# An antibody Fv against a DUF3253 protein, one side chain at a time

The target was a DUF3253 domain-containing protein from Gammaproteobacteria, possibly one domain of it: MMHLCESIEHTLLRLLAARAGDASICPSEVARTLDGDSETWRGLMPSIRIVAARLAQSEVIEVTQRGHAVDIAQAHGPVRLKRGKGFDEAYAEGLAVIAGR

The starting binder was an antibody Fv: VH: QVQLQESGPGLVKPSETLSLTCSVSGASIIGYALIWIRQPAGKGLEWIGRFLDPDKTDYNPSLRSRVTMSVDTSKNQFSLKLTSVTAADTAVYYCARAGLSLISSSLDFYWGQGTLVTVSS VL: DIQMTQSPATLSASVGDRVSITCRASQSINKYLAWYQQKPGKAPKLLIYKASNLQSGVPSRFSGSGSGSEFTLTISSLQPDDFAIYYCQQTYGSSSTFGQGTKVEIK

The site was mostly helical. The heavy chain lay against the N-terminal helix, around E9 and H10, and reached over to R54 and L55. Both chains met the C-terminal helix, around E93 to I98, and the tail ending at R101. Binder residues carry H: for the heavy chain or L: for the light, numbered sequentially along each chain, and unprefixed residues belong to the target.

All structures here were predicted, and every binding outcome was computed from them rather than measured. Each mutant was built on, and compared with, the best design so far, called the reference.

## Along the C-terminal helix

When H:L100F was introduced into the starting design, predicted binding improved greatly. The leucine, in CDR-H3, had rested against G94 and V97, and phenylalanine kept the same partners. Glycine leaves an open patch on a helix, which a flat ring may cover better than a branched side chain. Elsewhere, H:L52 gained contact with R14, while L:Y49 lost V97. This mutant became the reference.

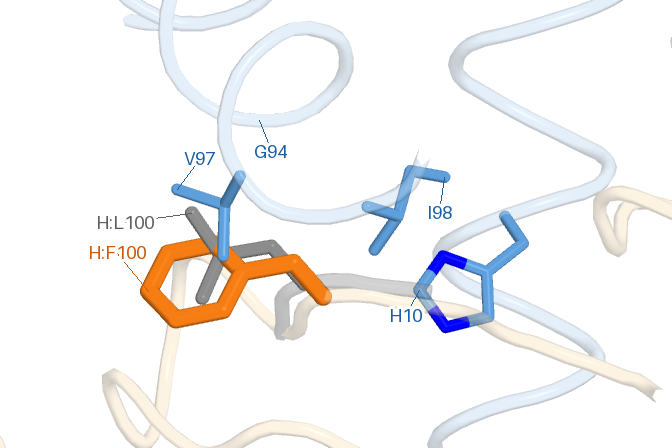
H:L100F with target residues H10, G94, V97 and I98, showing the old side chain in gray, the new one in orange and the target's residues in blue. Each close-up shows one of several predicted models, with close polar atoms joined by dashes; the description keeps to bonds found in a majority of the models.

In terms of predicted binding, H:A98V made the binder inferior to the reference. Both alanine and valine touched I98 from the base of CDR-H3, so the added bulk found no new partner. H:Y110 picked up the target's H3, but L:T91 lost its hydrogen bond to the A96 backbone and H:L52 left R14. Valine may have crowded a spot that was already filled, and alanine stayed.

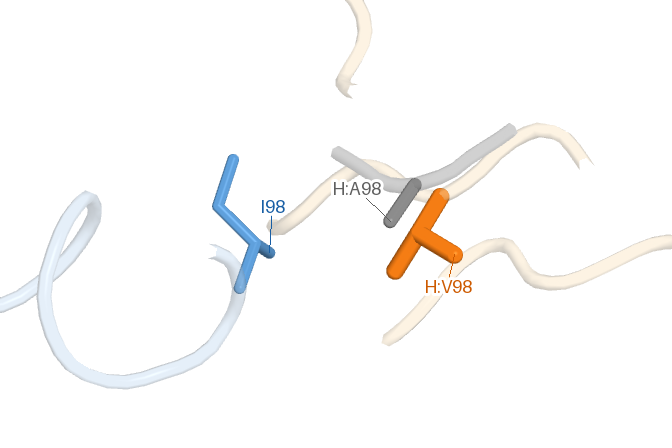
H:A98V next to target residue I98.

Under L:T91L, the modelled interaction was essentially unaffected. This CDR-L3 threonine had hydrogen-bonded to the A96 backbone, which a leucine side chain cannot do. Leucine nevertheless kept the contact with I98 and the backbone-to-backbone hydrogen bond with G100. The bond to A96 seemed dispensable, but with nothing gained overall, the reference stood.

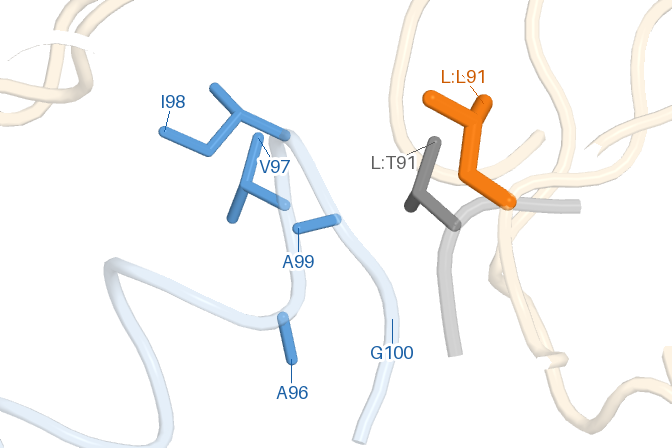
L:T91L beside the target stretch from A96 to G100.

## The heavy chain at the N-terminal helix

Following H:L102M, the binder was predicted to hold the target less tightly. Leucine, in CDR-H3, had spanned L13 and A90, linking the two terminal helices. Methionine kept A90 and the backbone hydrogen bond to E9 but lost L13, and neighbouring H:I103 lost its own backbone bond to E9. Both side chains are hydrophobic, so leucine's branched shape was probably what suited the site, and it was retained.

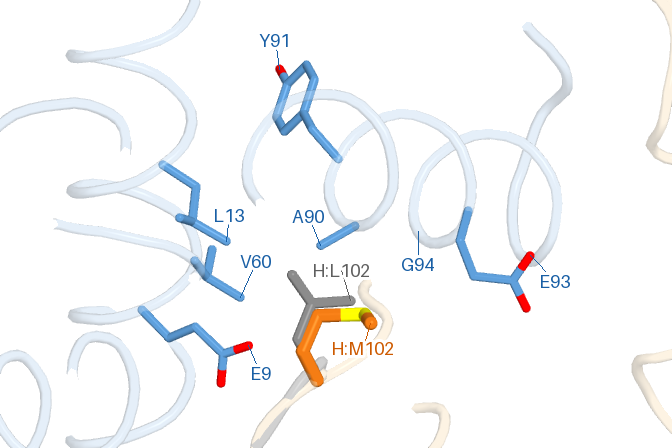
H:L102M among target residues including E9, L13, V60 and A90.

H:Y32N left the binder with a far weaker predicted grip. The CDR-H1 tyrosine had lain across S7 and H10. Asparagine offered a hydrogen bond to H10 in place of that packing, and the H:I103 backbone bond to E9 disappeared too. A small polar group was apparently a poor substitute for a broad ring against this helix, and the mutant was dropped.

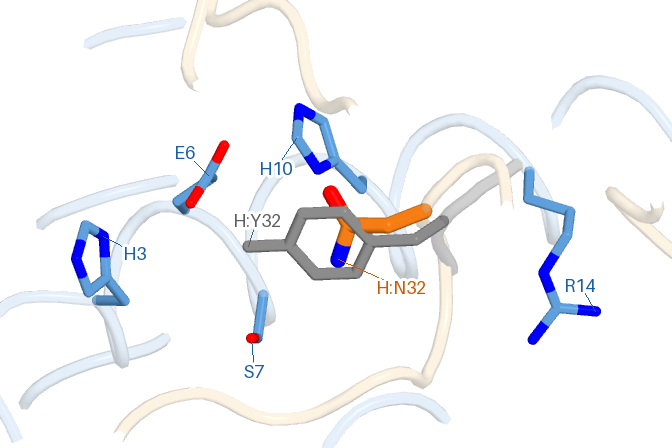
H:Y32N with target residues H3, E6, S7, H10 and R14.

## The light chain and the edge of CDR-H1

With L:K50G, expected affinity decreased. The CDR-L2 lysine had formed a salt bridge with E93, whereas glycine made no lasting contact with the target. L:Y49 regained V97, but that evidently did not make up for it. The lost charge pair was the likeliest cause, though glycine could also have loosened the loop. Lysine was kept.

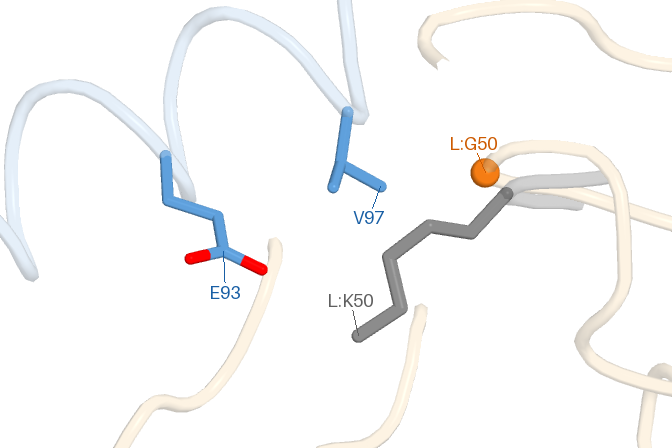
L:K50G near target residues E93 and V97.

When L:T91W was introduced, predicted binding was left about the same. Like leucine, tryptophan gave up the bond to A96 while keeping I98 and the backbone pairing with G100. Other contacts shuffled, with H:L102 reaching V60 and H:I30 leaving L34, for example. That such different side chains fared alike suggested that this position worked largely through its backbone. Threonine remained.

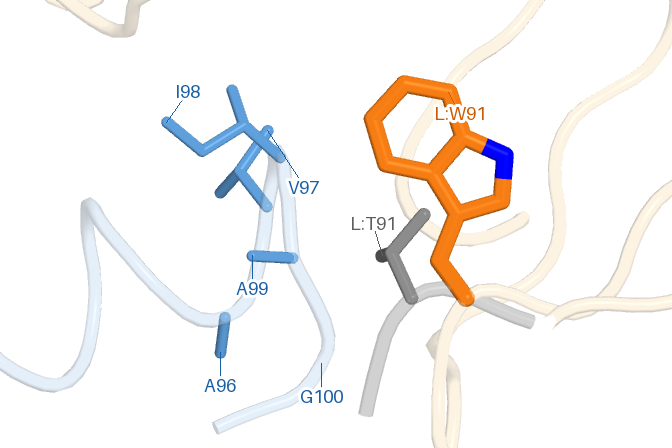
L:T91W with target residues A96, V97, I98, A99 and G100.

In computed binding, H:I30T was on par with the reference. The CDR-H1 isoleucine had touched T11, T33 and L34, and threonine held on to all but T33. Threonine is smaller and more polar but shares isoleucine's branching near the backbone, which may have been enough here. The mutation was not carried forward.

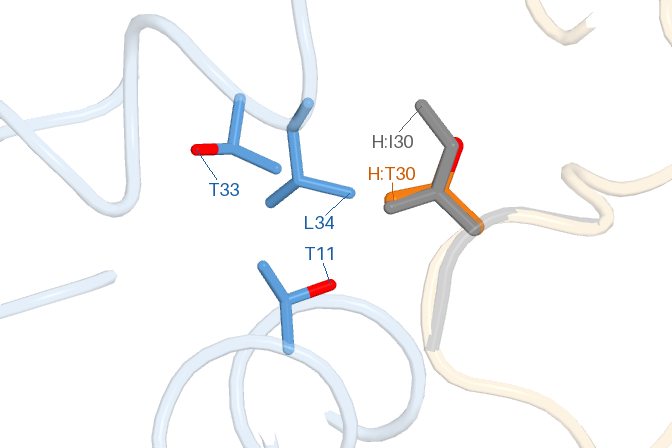
H:I30T facing target residues T11, T33 and L34.

Under L:Y32V, interaction with the target was disfavoured in the prediction. This CDR-L1 tyrosine had hydrogen-bonded to E93 and leaned on E93, A96 and V97. Valine, short and without a hydroxyl, reached only A96, and the bond from L:T91 to the A96 backbone also went. Both the ring's coverage and its polar tip may have mattered, since this mutant could not separate them. Tyrosine stayed.

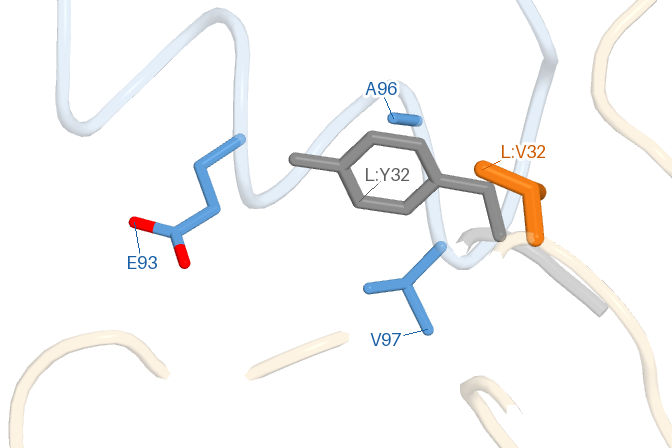
L:Y32V alongside target residues E93, A96 and V97.

## CDR-H3 and CDR-H2 around the two terminal helices

Following H:F100Y, the binder was predicted to bind more tightly. Tyrosine sat against G94 and V97 just as phenylalanine had, and no new hydrogen bond appeared, so the contacts did not explain the gain. The hydroxyl might simply have suited a partly exposed ring edge. This mutant became the new reference.

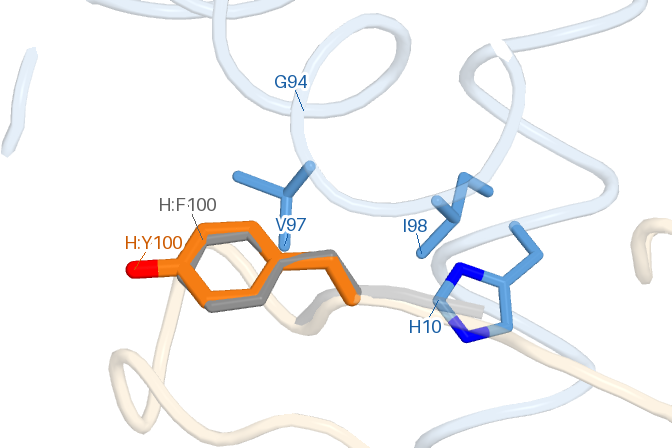
H:F100Y with target residues H10, G94, V97 and I98.

H:S101N left the modelled binding much weaker. Serine had hydrogen-bonded to E9, right beside the backbone bonds that H:L102 and H:I103 made to the same glutamate. The longer asparagine bonded to E6 and H10 instead. CDR-H1 also lost contacts with H3, L34 and R14. A short hydroxyl placed at E9 seemed worth more than the substitute bonds, and serine was kept.

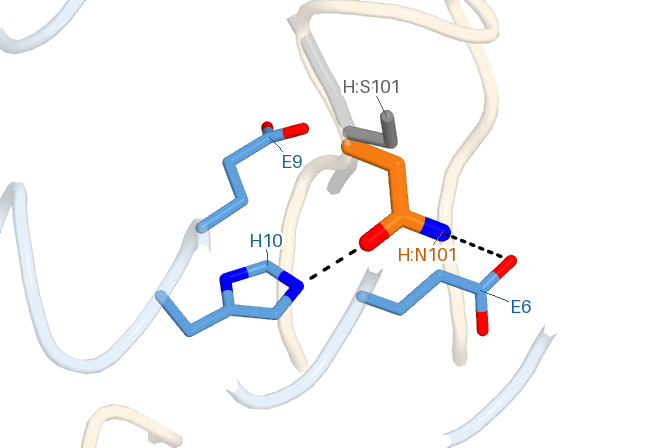
H:S101N near target residues E6, E9 and H10.

With H:Y100R, predicted affinity fell sharply. Arginine still touched V97 but no longer covered G94, and it formed no salt bridge with nearby E93. New contacts elsewhere, including a bond from H:S106 to E6, came with the loss of the H:G31 backbone bond to R14. Together with the leucine and phenylalanine results, this pointed to a patch best served by an uncharged aromatic ring. Tyrosine held its place.

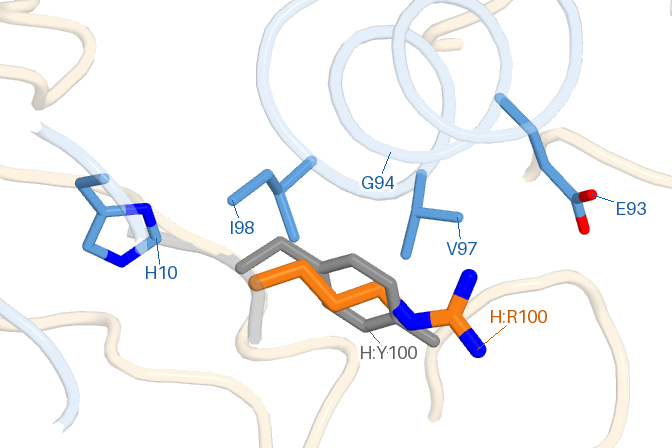
H:Y100R with target residues H10, E93, G94, V97 and I98.

When H:L52F was introduced, computed binding weakened. The CDR-H2 leucine had nestled against R14 and L95. Phenylalanine kept L95 but traded R14 for Y91, while H:G31 lost its bond to R14 and H:Y32 came off S7. The larger ring may have disturbed the seating of neighbouring CDR-H1, and the reference was unchanged.

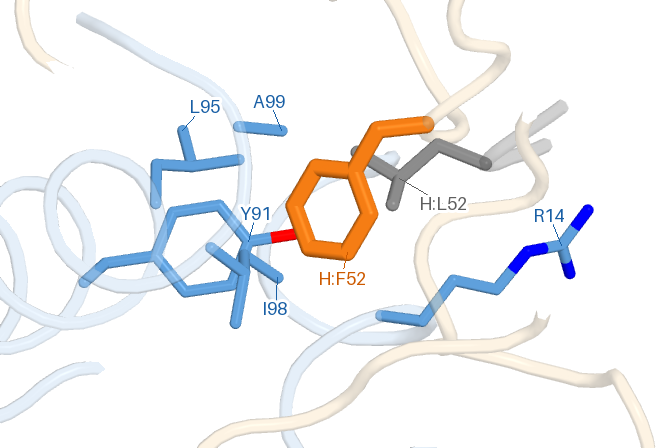
H:L52F among target residues R14, Y91, L95, I98 and A99.

In terms of predicted binding, H:G99K made the binder far inferior to the reference. Glycine had only grazed H10 and I98, and lysine pressed against H10. Contacts rearranged around it: H:I103 reached C5, while H:I30 lost T33 and L34 and H:A27 lost H3. What looked like spare room may have been a gap too tight for a long, charged side chain. The mutation was discarded.

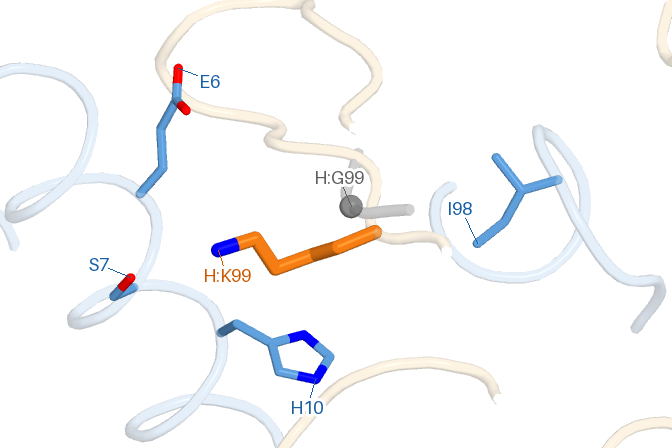
H:G99K with target residues E6, S7, H10 and I98.

Under H:I103Y, the modelled interaction was strongly disfavoured. Isoleucine had fitted against E9, R54 and L55. Tyrosine kept R54 and the backbone bond to E9, and added C5, V51 and a backbone bond to R54. However, it gave up the packing against E9 and L55, and CDR-H1 lost contacts with H3, L34 and R14. The ring was probably too large to sit as isoleucine had, so isoleucine stayed.

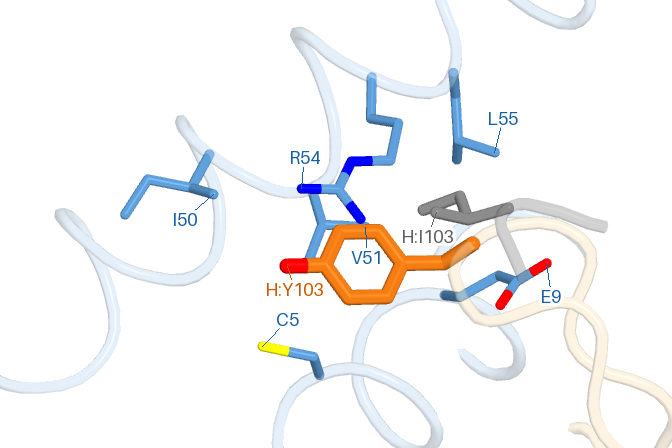
H:I103Y among target residues including C5, E9, V51, R54 and L55.

Following H:G99D, the binder was expected to bind less tightly. Where glycine had made only glancing contact, aspartate lay against H10 and hydrogen-bonded to it, but H:L102 lost L13 and H:G31 lost its bond to R14. Since both charges had fared worse here, the likelier issue was limited space or a backbone shape that needed glycine, though charge in general may have been unwelcome. Glycine was retained.

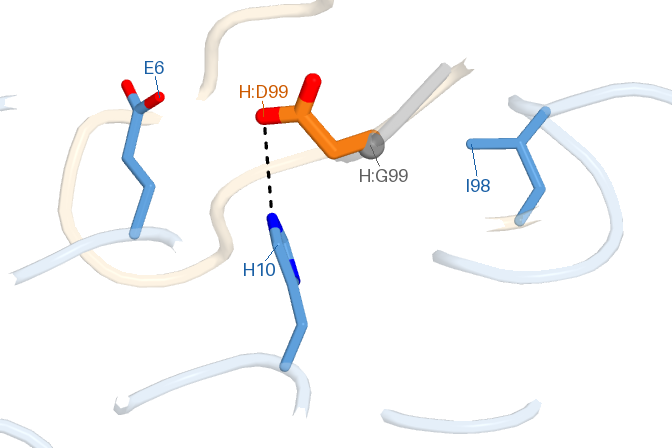
H:G99D near target residues E6, H10 and I98.

## What this target wants

The best design differed from the start only by H:L100Y, reached by way of phenylalanine. It was predicted to bind far better than the start, with a confidently modelled interface.

Its sequence was: VH: QVQLQESGPGLVKPSETLSLTCSVSGASIIGYALIWIRQPAGKGLEWIGRFLDPDKTDYNPSLRSRVTMSVDTSKNQFSLKLTSVTAADTAVYYCARAGYSLISSSLDFYWGQGTLVTVSS VL: DIQMTQSPATLSASVGDRVSITCRASQSINKYLAWYQQKPGKAPKLLIYKASNLQSGVPSRFSGSGSGSEFTLTISSLQPDDFAIYYCQQTYGSSSTFGQGTKVEIK

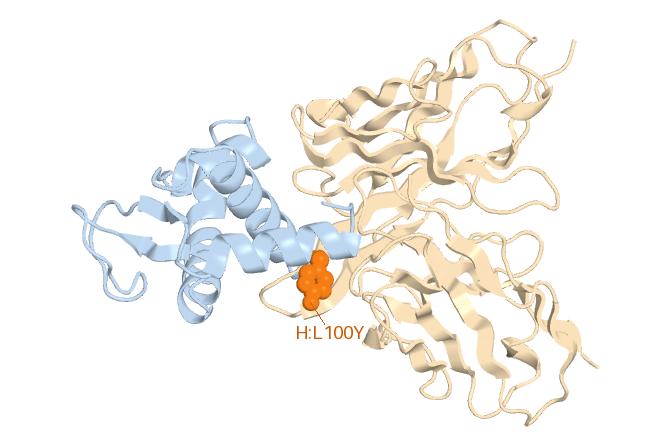
The whole final complex, with the target in pale blue, the binder in pale orange and the side chain that differs from the start as orange spheres.

The predictions favoured aromatic rings laid against the helices: at H:100 over G94 and V97, where tyrosine did best, at H:32 over S7 and H10, and at L:32 beside E93 and A96. They also favoured serine at H:101 bonding to E9, and lysine at L:50 pairing with E93. Branched aliphatic side chains suited the other packing sites, with leucine at H:102 against L13 and A90, isoleucine at H:103 against R54 and L55, and leucine at H:52 against R14 and L95. L:91 and H:30 tolerated the changes tried without benefiting from them.

The predictions argued against enlarging the alanine and glycine at H:98 and H:99, putting charge at H:99 or H:100, and forcing rings into H:52 or H:103. New hydrogen bonds to H10 came only in mutants predicted to bind worse, so the models favoured preserving the existing fit over adding polar contacts at its expense.